The binder covers a proline-rich loop on a diguanylate cyclase from Candidatus Marinimicrobia, along with the strands at either end of that loop. Every structure and outcome here is a computer prediction, untested in the laboratory.

Target sequence: MISKPILTIPFRRIRKLDPLLDPQNWENVSSVTLREIRPESSDHIPHVEIRLFRDHQALYGKFSVDDRYVRCVQDGYQAKVSKDSCVEFFLKPAASKGYFNFEFNCGGNLLCYYIRNPQKKDGKRIDYDILSREELSMVQRQSTLPPHIPEEITTPLFWELAFVIPFDLIQRYTPLTEETFTEIWKANFYKCGDETSHPHWISWTQLPEKNFHRPDAFGCLQFDNP

Starting minibinder: MRFSDDELERIREFMERAAENPSRQSNFRDDDGRSLWLVYAPPDPDADDPRFRGAQILAFPVDPDGSFSPDSVLLSDDPAFADLLRRR

Substitutions are always in the binder, and each round is built on and compared with the best design so far.

## Round 1: P22D+Y40E

Loop residue P22 rests on target F158, and strand residue Y40 forms a backbone hydrogen bond with it. Does P22D+Y40E push affinity up or down?

Down, by prediction, so the starting design stays. No reliable pose emerges. Two new carboxylates may be poor neighbours for the nonpolar ring of target F158.

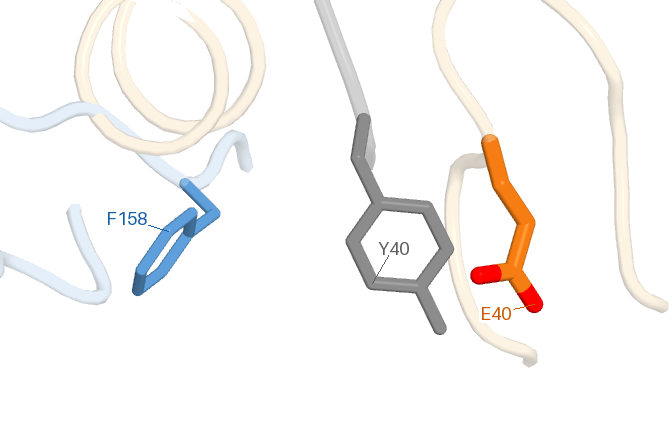
Y40E on the earlier pose near target F158, with the old side chain gray, the new one orange and target residues blue. Each close-up shows one of several predicted models, with close polar atoms joined by dashes; the discussion ignores those that don't recur across predictions.

## Round 2: W37A+A41L

On the same binder strand, W37 lies against target T144 through P147, while A41 grazes target P156 and L157. Is W37A+A41L worth making for tighter binding?

No, it is predicted to bind far worse, and its placement is uncertain. Alanine gives up a broad ring surface, and leucine may crowd its site.

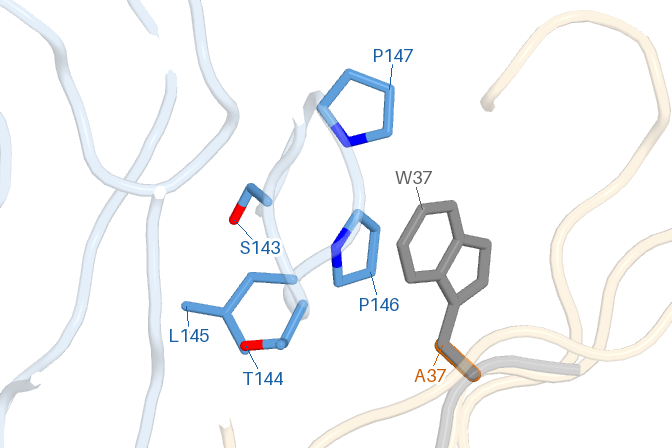
W37A on the earlier pose, beside target S143 through P147.

## Round 3: V39L+P70E

Strand residue V39 contacts target L145 and L157, and loop residue P70 meets target P150 and E151. What is the expected outcome of V39L+P70E?

Binding is likely much impaired, with no dependable pose. Leucine may overfill valine's space, or the new glutamate may repel target E151.

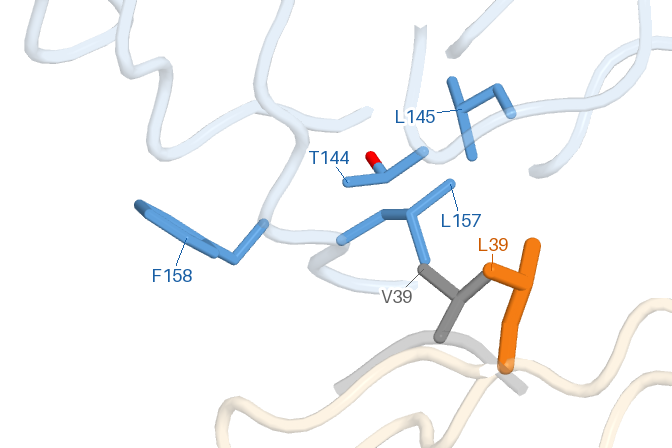
V39L near target L145 and L157.

## Round 4: S23N+S26D

Two loop serines make hydrogen bonds, S23 to target E160 and S26 to the backbone of target T144. Which way does S23N+S26D move affinity?

Sharply down, in the prediction, and the binder finds no convincing position. These bonds may need the short reach of a serine hydroxyl.

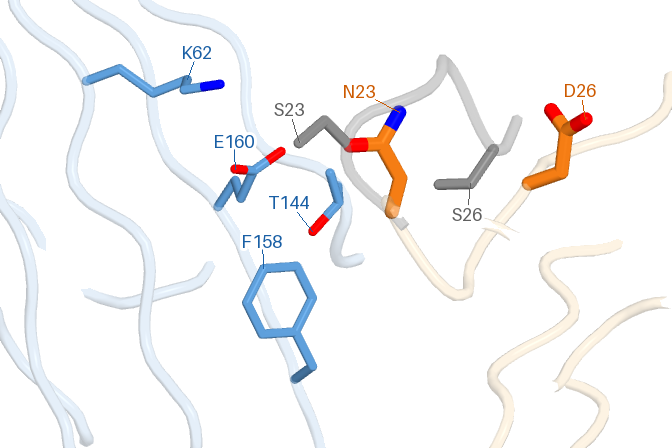
S23N+S26D with target K62, T144 and E160.

## Round 5: G66N+F68E

In another binder loop, G66 brushes target H148 and F68 sits on target I149 and P150. Would G66N+F68E be worth synthesizing?

No, its predicted binding is far weaker and its pose unresolved. Glutamate puts charge on a nonpolar patch, a plausible cost, though losing glycine's flexibility could also matter.

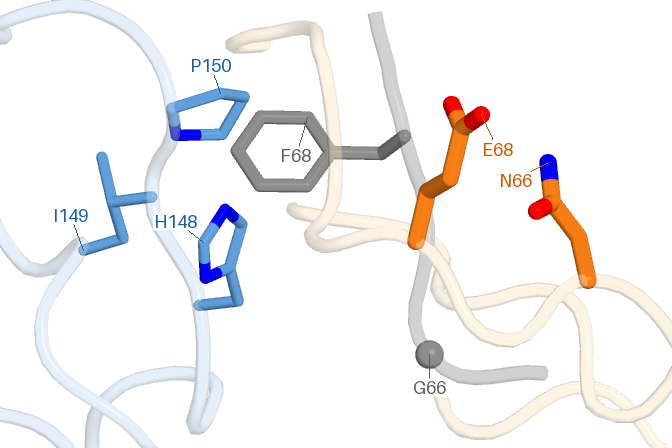
G66N+F68E on the earlier pose, near target H148, I149 and P150.

## Round 6: S23Y+F60W

S23 bonds to target E160, and strand residue F60 leans on target P146 and I153. How should S23Y+F60W compare with the best design so far?

It is expected to bind much less well, and the complex cannot be modelled with confidence. Both side chains grow, so either may outsize its site.

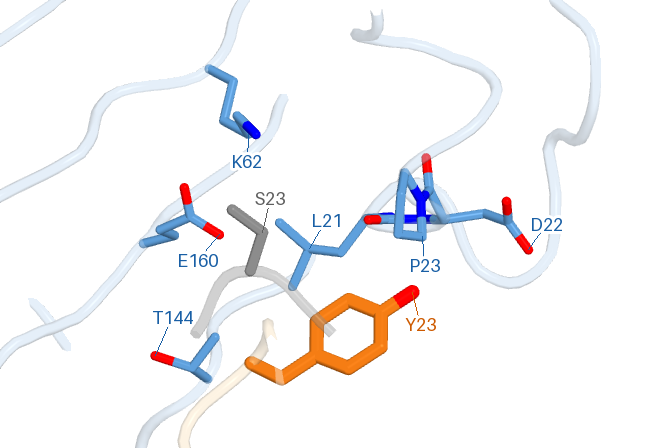
S23Y among target L21, P23, K62 and E160.

## Round 7: I11L+F68S

Helix residue I11 has no lasting target contact, whereas F68 covers target I149 and P150. Does I11L+F68S raise or lower affinity?

It lowers predicted affinity and leaves the pose in doubt. Serine is probably too small and polar to replace the ring, although I11L may contribute.

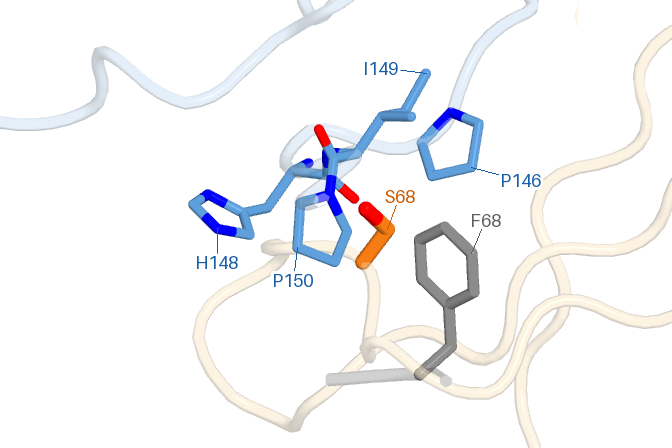
F68S on the earlier pose, near target I149 and P150.

## Round 8: S23D+V62W

S23 hydrogen-bonds to target E160, and strand residue V62 just reaches target P146. Is S23D+V62W a good candidate for tighter binding?

No, the prediction is far worse, without a trustworthy pose. Aspartate would face the like charge of target E160, and tryptophan may be too bulky.

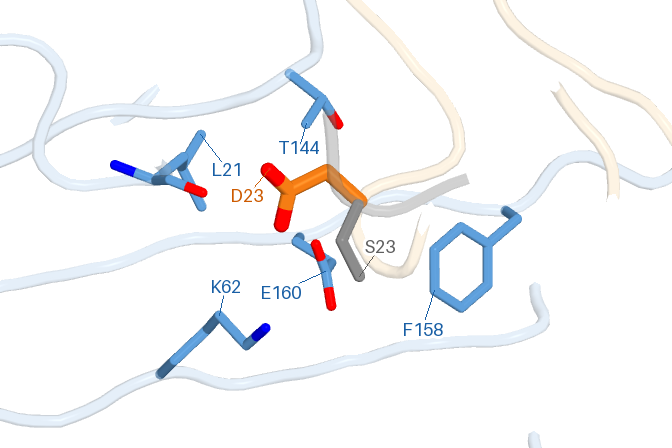
S23D on the earlier pose, near target K62 and E160.

## Round 9: W37L+F68V

W37 spans target T144 through P147, and F68 contacts target I149 and P150. What should we expect from W37L+F68V?

A large predicted loss, with no clear binding position. Both replacements are hydrophobic, which suggests that at least one site also needs the size or flat face of a ring.

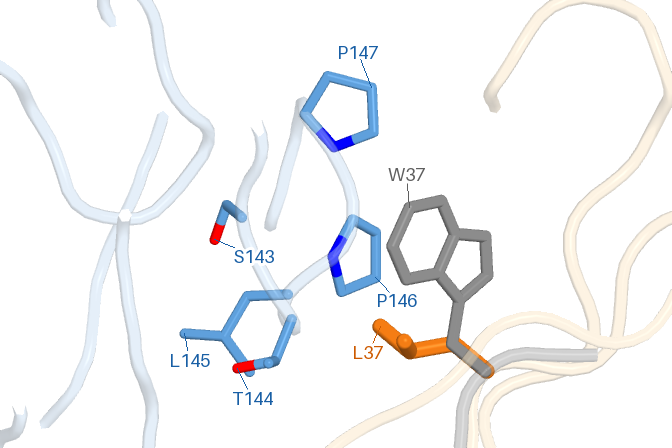
W37L on the earlier pose, beside target S143 through P147.

## Round 10: F14Y+W37Y

Helix residue F14 makes no steady target contact, while W37 lies along target T144 through P147. Does F14Y+W37Y send affinity up or down?

Up, by prediction, and both substitutions carry forward. Y37 keeps target T144, L145 and P146 but lets go of P147, and Y14 still has no steady contact. A smaller ring evidently can serve here, but the contacts do not explain the gain or show which change supplies it.

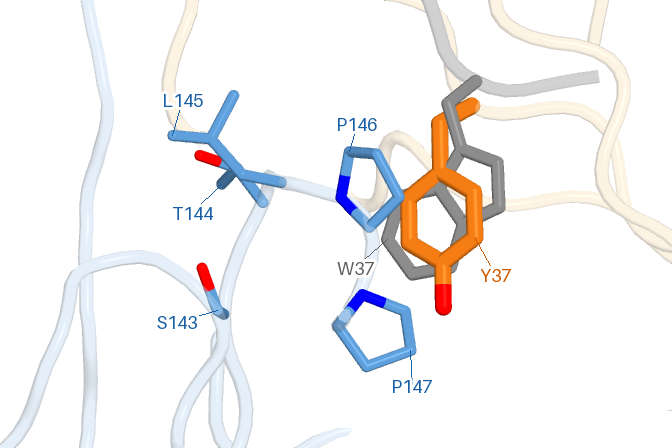
W37Y beside target S143 through P147.

## Round 11: Q25L+Y40K

Loop residue Q25 skims target P19, and Y40 pairs its backbone with target F158. Does Q25L+Y40K merit synthesis?

No, modelled binding is far poorer and the pose is unreliable. Lysine, like glutamate earlier, could still make the backbone bond, so the tyrosine ring may matter too. Neither was tried alone.

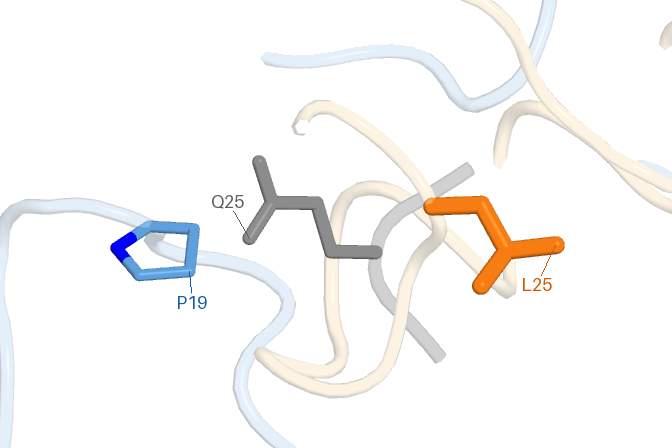
Q25L on the earlier pose, near target P19.

## Round 12: A19L+F68Y

Helix residue A19 has no regular contact with the target, and F68 now touches target H148, I149 and P150. How is A19L+F68Y expected to fare?

Binding is likely much improved, and this becomes the best design so far. Y68 holds target I149 and P150 and trades H148 for P146, while binder P70 loses target P150. Tyrosine may seat better between the prolines. L19 makes no steady contact but could stabilize its helix.

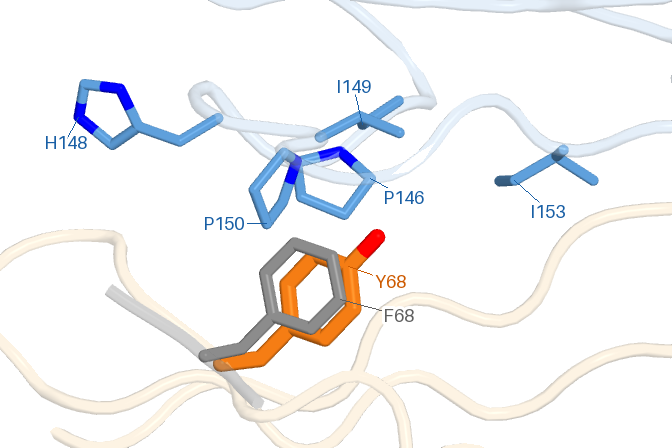
F68Y among target P146, H148, I149 and P150.

## Round 13: R24G+Y68M

Loop residue R24 lightly touches target T144 and E160, and Y68 rests on target P146, I149 and P150. Where does R24G+Y68M take affinity?

Far down, in the prediction. G24 has no steady contact, and M68 swaps target P150 for I153 and gains a backbone bond to target H148. The binder shifts, forming other new contacts but losing several, including Y40's backbone bond to target F158. Without the ring, it may settle in a poorer position.

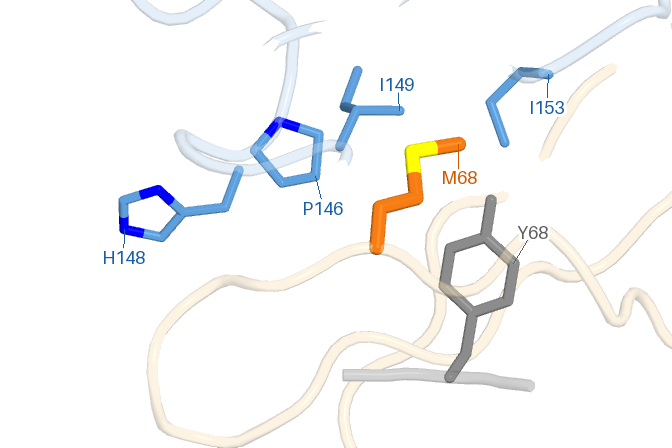
Y68M near target P146, H148, I149 and I153, with the old binder laid onto the new pose.

## Round 14: N27E+Y68M

Strand residue N27 grazes target Q142, while Y68 covers target P146, I149 and P150. Is N27E+Y68M worth making?

No, it is expected to bind far worse. E27 has no steady contact. M68 keeps target P146 and bonds to the backbone of H148 but loses I149 and P150, and binder Y40 stops packing against target F158. Both methionine variants lose target P150, which points toward the missing ring.

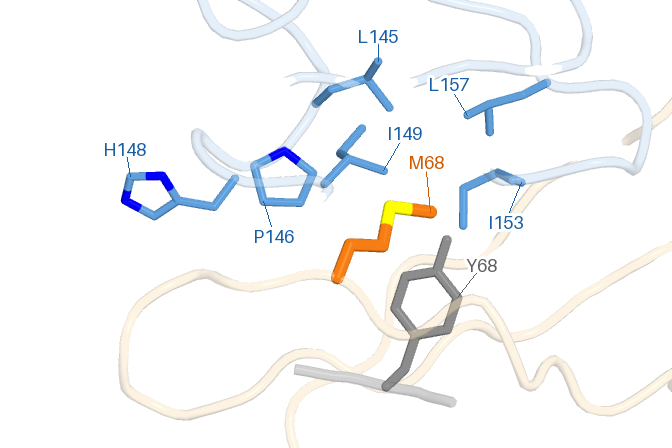
Y68M near target P146, H148 and I149, with the old binder laid onto the new pose.

## Round 15: F52Y+Y68F

Loop residue F52 sits against target T155, and Y68 against target P146, I149 and P150. What is the likely result of F52Y+Y68F?

Predicted binding is weaker. Y52 still meets target T155, while F68 keeps target I149 and P150 but loses P146. This fits round 12 in suggesting that tyrosine's extra reach helps at position 68, though F52Y may share the cost.

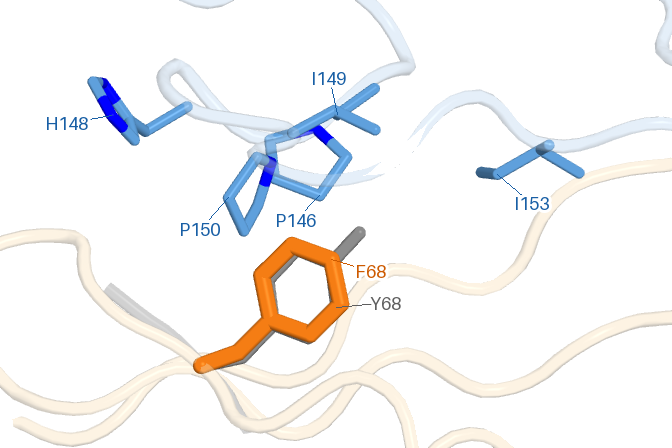
Y68F near target P146, I149 and P150.

## Round 16: R24G+P61L

R24 makes only glancing contact with target T144 and E160, and strand residue P61 has no steady contact. Does R24G+P61L strengthen or weaken binding?

It strengthens predicted binding, and both substitutions are kept. The backbone of G24 hydrogen-bonds to target E160, perhaps because glycine frees the loop to turn. That bond was absent in round 13, so it seems to depend on context. L61 has no steady contact but may suit a strand better than proline.

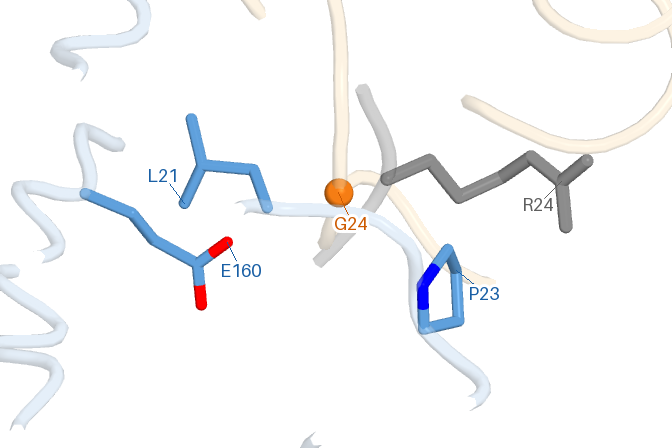
R24G near target L21, P23 and E160.

## Round 17: S23A+G24D

S23 now hydrogen-bonds to target K62 and E160, and G24's backbone also bonds to target E160. Would S23A+G24D be worth synthesizing?

No, it is predicted to bind worse. A23 only brushes target E160, and D24 rests on target P23, so those hydrogen bonds are gone. Alanine lacks the hydroxyl, and aspartate may be unwelcome near the target's glutamate.

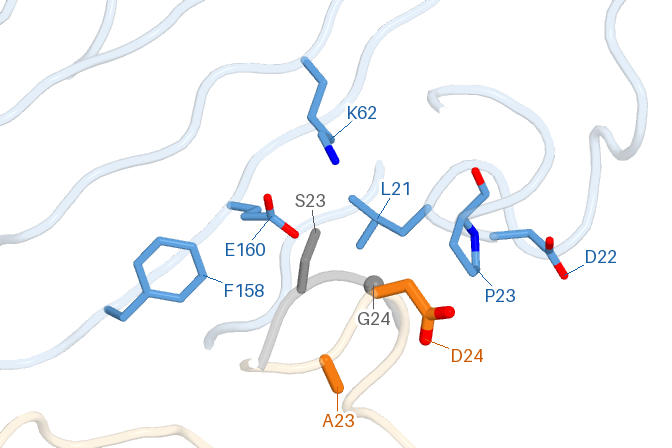
S23A+G24D near target P23, K62 and E160.

## Round 18: D44I+F60G

Loop residue D44 forms a salt bridge with target R68 and touches target P156, while F60 contacts target P146 and I153. What outcome is expected for D44I+F60G?

Binding is likely much impaired, and no credible pose appears. Isoleucine cannot make the salt bridge, and glycine removes a ring and may loosen the strand. Either could explain the loss.

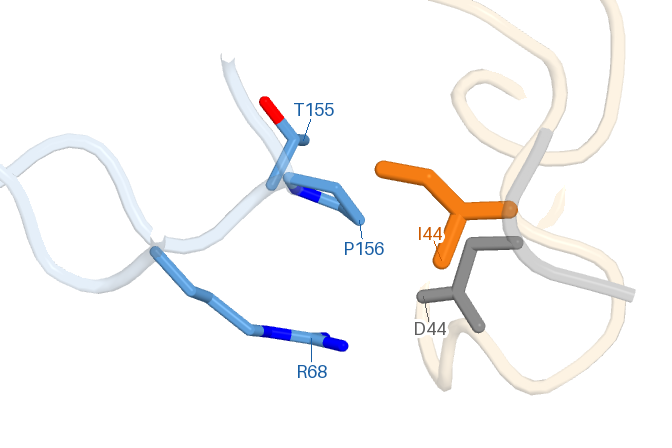
D44I on the earlier pose, near target R68, T155 and P156.

## What the target asks of a binder

The best design overall comes from round 16 and carries F14Y+A19L+R24G+W37Y+P61L+F68Y. It is predicted to bind far better than the start, with a confidently modelled interface.

Final sequence: MRFSDDELERIREYMERALENPSGQSNFRDDDGRSLYLVYAPPDPDADDPRFRGAQILAFLVDPDGSYSPDSVLLSDDPAFADLLRRR

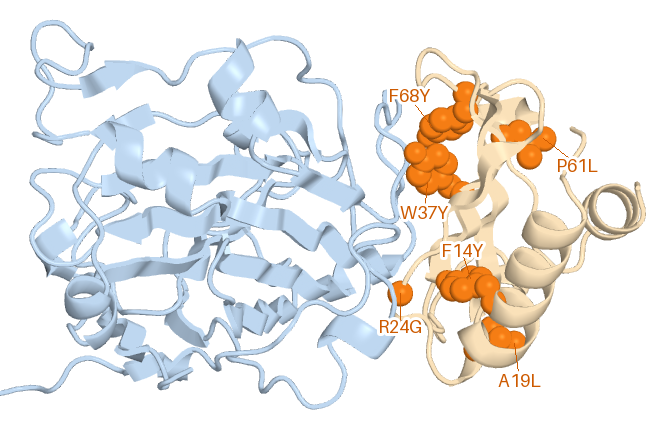
The final complex, with the target pale blue, the binder pale orange and side chains that differ from the start as orange spheres.

The predictions favor aromatic rings along the target's proline-rich loop: binder Y37 on target T144 through P146, binder F60 on target P146 and I153, and binder Y68 on target P146, I149 and P150. Nearby, they favor keeping binder V39 against target L145, and binder P22 and Y40 against target F158, where Y40 also pairs backbones.

At the polar contacts, they favor small residues: binder S23 for target K62 and E160, binder G24 for target E160, and binder S26 for the backbone of target T144. Binder D44 supplies an opposite charge for target R68.

They disfavor nonaromatic residues at binder positions 37 and 68, charge at 40, any tested replacement for S23, and acids close to target E151 or E160. Because every substitution came with a partner, these preferences are inferences, firmest where several rounds agree.